Mutating a nanobody against an archaeal DUF3368 protein

The surface this nanobody covered, on a DUF3368 domain-containing protein from a Candidatus Woesearchaeota archaeon, was a largely hydrophobic patch of helices and loops with several basic residues. All structures and binding effects below came from computational prediction, not laboratory testing.

Target: MAKVVVVNSSPIIAFGKIGRLEILSKLFSNIHISEQVYKEIIFKPNYAETIAVKKAVEEDNWVKVHKSREVTNLLGVGESSSLGLALKLKQPLIIDDKKAVFIANTLGIECHGTLYVILLALKKKIIMNKKEAIDVVNHLISNKLYLSSDVLSEFYAMLEKIKV

Starting nanobody: QVQLVESGGGLVQAGASLRLSCAASGSGVNNRLSVMGWYRQAPGKQRELVAAIDSGGGDTNYADSVKGRFTISRDRAKNMVYLQMNSLKPEDTAVYYCNFLRRTDNDIYTSWGQGTQVTVSS

Numbering is sequential along each chain. Initially, CDR1 and CDR2 covered target F102, T106 and L107, framework residues met target L74 and K99, and CDR3 reached across target L87 to R69 and K90.

1. T104V changed a CDR3 threonine that had no stable target contact. The mutant behaved as an improved binder in the prediction and became the current lead. Valine made no stable contact either, while binder N106 traded its hydrogen bond to target K90 for packing against L87. These contacts did not clearly explain the gain.

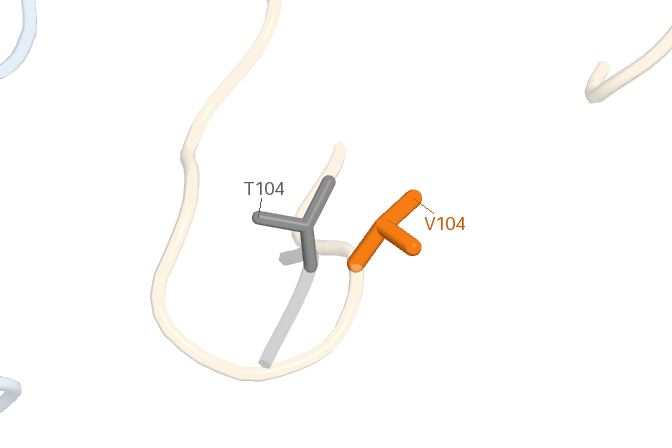
T104V, with the old side chain gray and the new orange; target residues, blue in other close-ups, are too distant to appear. The close-ups each come from a single predicted structure, whose polar contacts are dashed; the discussion ignores those that don't recur across predictions.

2. N61Q altered a CDR2 contact with target F102, and I108D replaced a CDR3 isoleucine nestled among target V71, L83, L87 and L107. The pair was predicted to be highly detrimental relative to the current lead. No reliable pose emerged. Burying a charge among hydrophobic residues was the likelier problem, though neither mutation was tested alone.

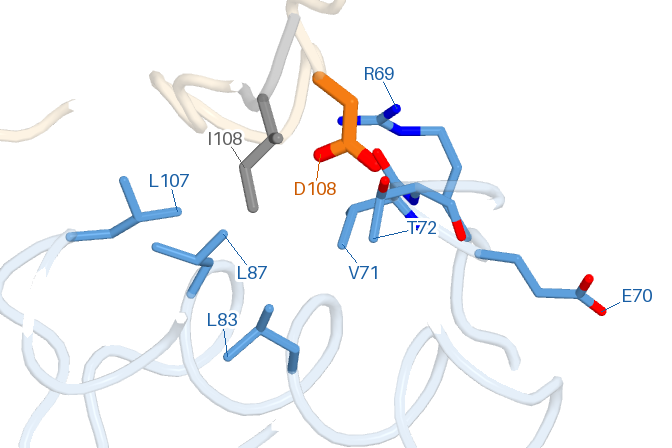
I108D overlaid on the earlier pose, near target V71, L83, L87 and L107.

3. N61Y changed the same F102 contact, while R103Y replaced a CDR3 arginine that lay against target L87 and L107 and hydrogen-bonded to the L107 backbone. This nanobody was expected to stick far worse than the current lead. Y61 touched target K98, K99 and F102, and Y103 kept the packing without the hydrogen bond. Binder L101 and N106 also lost target I103 and L87, respectively. Those losses may have outweighed the added aromatic contact.

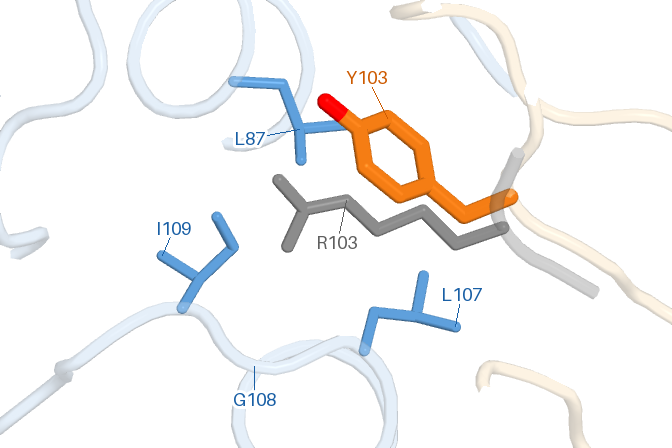
R103Y beside target L87, L107, G108 and I109.

4. V35Y enlarged a CDR1 valine resting on target F102 and T106, and L101V shortened a CDR3 leucine touching target L74 and I103. The mutant was modelled as a weaker binder than the current lead. The pose shifted, with Y35 adding packing and a backbone hydrogen bond at target N105, and V101 making no lasting contact. Either extra bulk or lost reach could have been responsible.

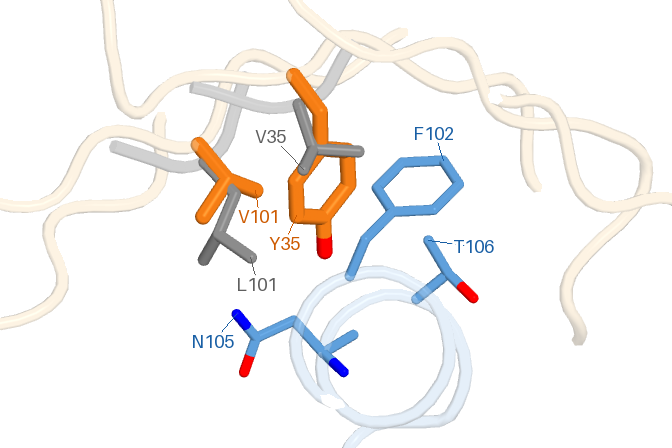
V35Y and L101V, with the old binder overlaid on the new pose, near target F102, N105 and T106.

5. N61D put a charge on the CDR2 residue touching target F102. It was predicted to be neutral for binding and was not kept. Aspartate preserved that packing and added a salt bridge to target K98, which perhaps only repaid the cost of stripping water from the charges.

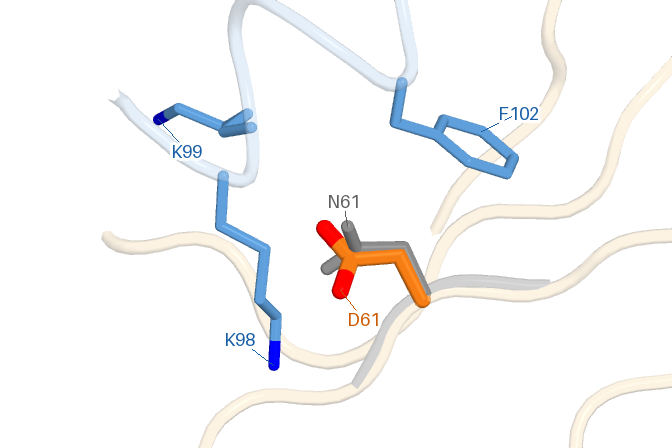
N61D with target K98, K99 and F102.

6. N106D and T110E changed two CDR3 residues, the first resting on target L87 and the second grazing target T72 and N73. The nanobody bearing both was expected to stick better and became the current lead. D106 formed a salt bridge with target K90, while E110 packed against target T72 and hydrogen-bonded to it and the N73 backbone. Binder I108 gained a backbone hydrogen bond to target R69 but lost L83. Both acids found suitable partners, so either could have helped.

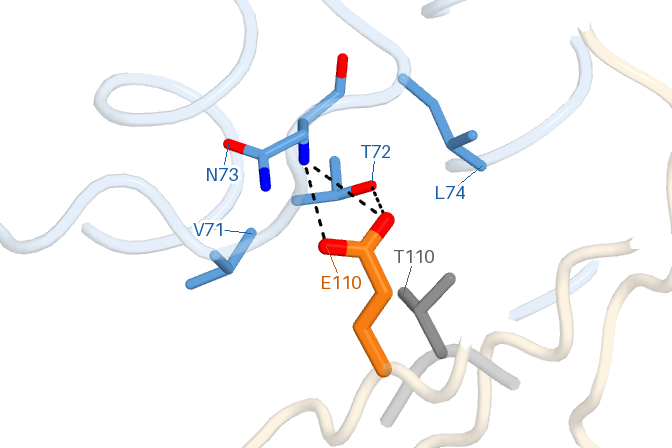
T110E beside target V71, T72, N73 and L74.

7. L33I altered a CDR1 contact with target L107, L101G removed a side chain touching target T72, I103 and L107, and D106K reversed the charge paired with target K90. The mutant came out severely compromised in the prediction, compared with the current lead. It could not be placed with confidence. A packing cavity and repulsion between lysines were both plausible causes.

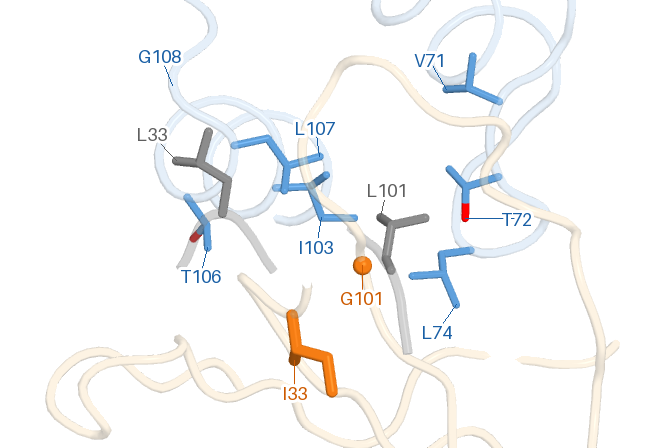
L101G and L33I overlaid on the earlier pose, near target T72, I103 and L107.

8. E110A trimmed the glutamate bonded to target T72 and N73. Relative to the current lead, it was computed to be detrimental to binding. Alanine held no stable contact, and binder L101 lost target L107, suggesting that the glutamate helped secure CDR3.

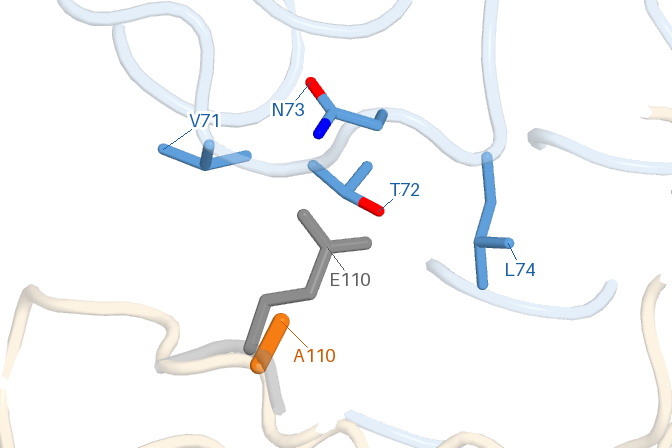
E110A facing the target loop from V71 to L74.

9. L101H and I108D replaced two hydrophobic CDR3 residues that together covered target V71, T72, L87, I103 and L107. This nanobody was predicted to stick far less well than the current lead. As with the other I108D mutant, no dependable pose appeared, probably because polar groups suited this greasy patch poorly.

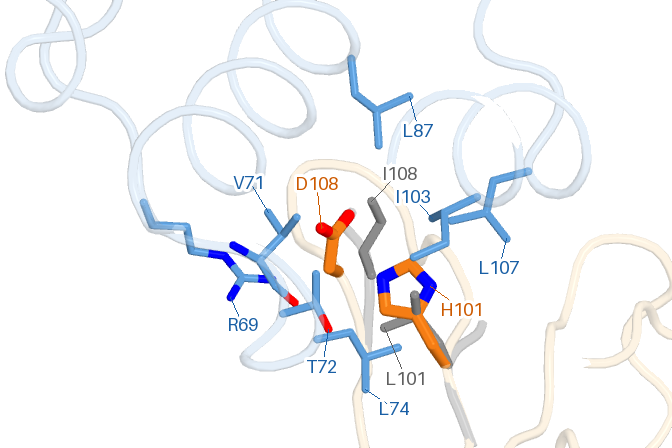
I108D and L101H overlaid on the earlier pose, near target V71, L87, I103 and L107.

10. D105S changed a CDR3 aspartate that only brushed target L87. The mutant behaved in the model like the current lead, which stayed unchanged. Serine made the same marginal contact, so the charge apparently mattered little.

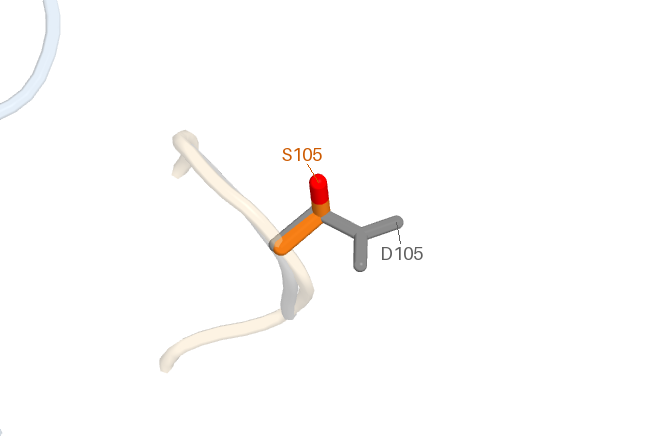
D105S, with no target residue near enough to draw.

11. D107R reversed the CDR3 charge that formed a salt bridge with target R69. The predicted effect was neutral, and the mutation was not kept. Arginine merely skimmed target L87, and both the bridge and binder I108's backbone bond to R69 disappeared. The contacts did not explain this tolerance.

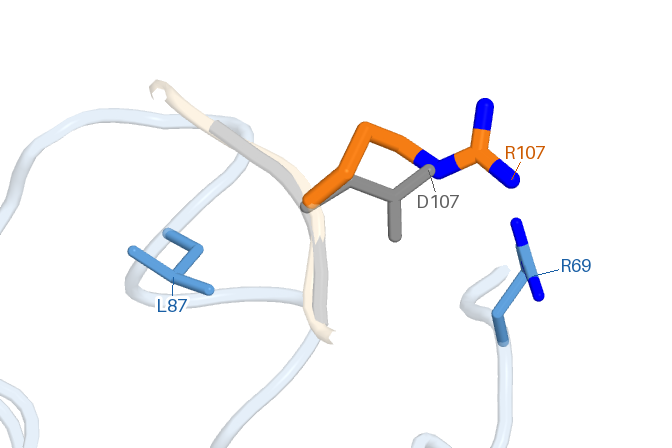
D107R with target R69 and L87.

12. E110F put an aromatic ring in place of the glutamate bonded to target T72 and N73. The nanobody bearing it was expected to stick worse than the current lead. Phenylalanine lay against both residues, and binder W112 gained a hydrogen bond to N73, but this apparently could not replace the glutamate's own bonds.

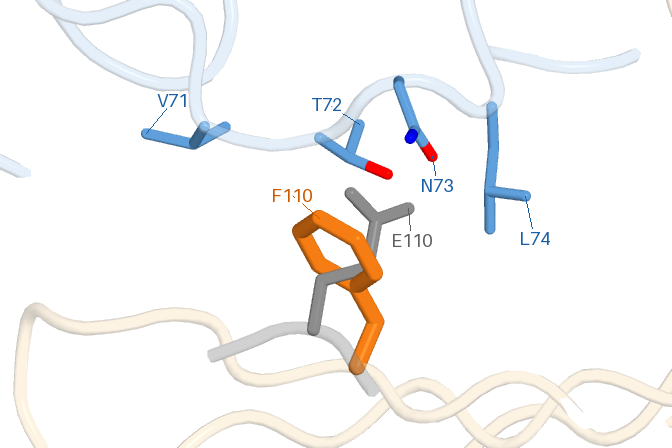
E110F against target V71, T72, N73 and L74.

13. E110I swapped the same hydrogen-bonding glutamate for a branched hydrophobic residue. The mutant was modelled as a poorer binder than the current lead. Isoleucine touched target T72 and L74, while binder R103 lost its bond to the target G108 backbone. Together with alanine and phenylalanine, this suggested that the target's T72 loop preferred a hydrogen-bond acceptor.

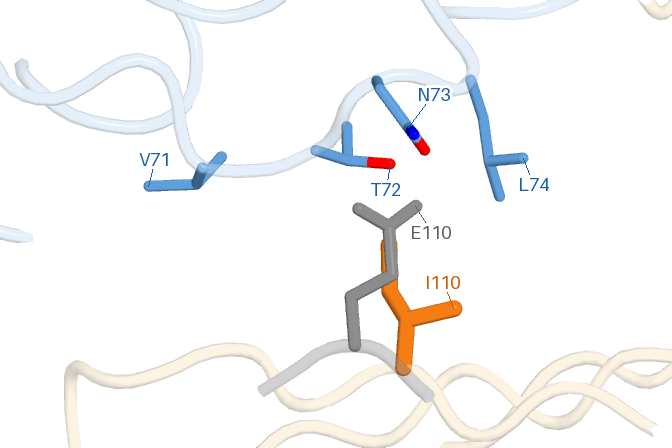
E110I alongside target V71, T72, N73 and L74.

14. D54W enlarged a CDR2 aspartate lying against target T106. It was predicted to harm binding relative to the current lead. Tryptophan still touched only T106, so its bulk may have been awkward to accommodate, though the contacts showed no clear cause.

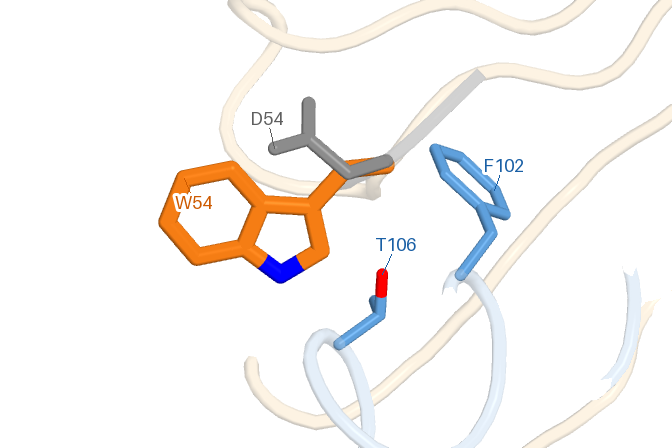
D54W near target F102 and T106.

15. G56S changed a CDR2 glycine without stable contacts, D59R a CDR2 aspartate grazing target F102, and D107E the CDR3 partner of target R69. This nanobody was expected to stick better than the current lead and replaced it. All three positions kept their previous roles. Elsewhere, framework R47 and L49 gained target N73 and L74, respectively, while binder W112 lost L74. A subtle reseating may have helped, but no single mutation could be credited.

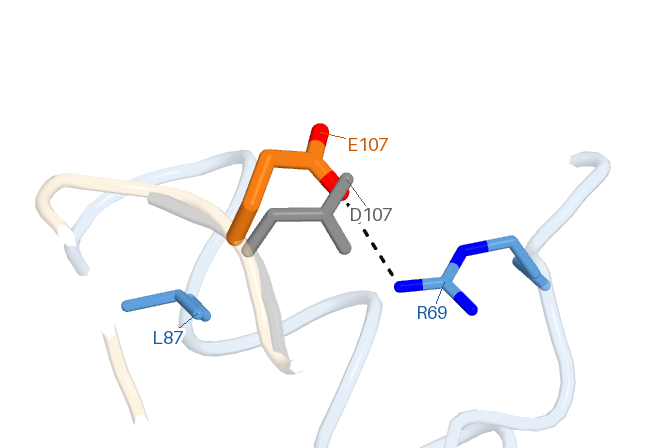
D107E with target R69 and L87.

The best design carried G56S, D59R, T104V, N106D, D107E and T110E, and was predicted to bind far better than the start, with a confidently modelled interface.

Final nanobody: QVQLVESGGGLVQAGASLRLSCAASGSGVNNRLSVMGWYRQAPGKQRELVAAIDSSGGRTNYADSVKGRFTISRDRAKNMVYLQMNSLKPEDTAVYYCNFLRRVDDEIYESWGQGTQVTVSS

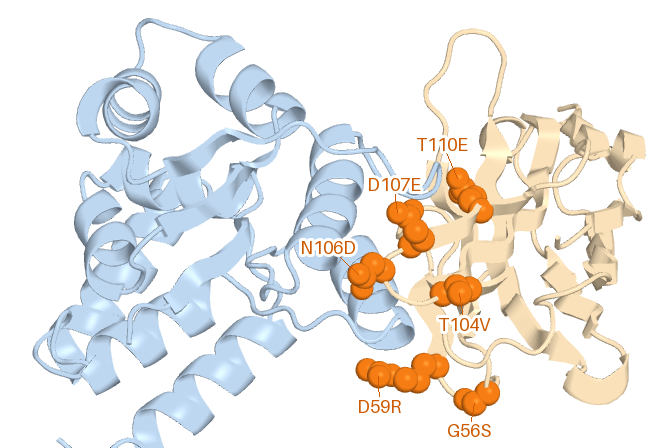
The final complex, with the target pale blue, the binder pale orange and the mutated side chains as orange spheres.

Overall, the predictions favored a hydrophobic core, with binder L33, L101 and I108 around target L107, compact V35 against target F102 and T106, and framework Y39 and L49 on target L74. Around it, they favored binder R103 bonding to the target backbone and, most clearly, glutamate at 110 bonding to target T72 and N73. Acids at binder 106 and 107 suited target K90 and R69, although the R69 bridge appeared dispensable. They disfavored nonpolar residues at binder 110 and tryptophan at 54. On the evidence of combined mutations only, they also argued against shrinking L101, making 101 or 108 polar, and placing tyrosine at 35, 61 or 103.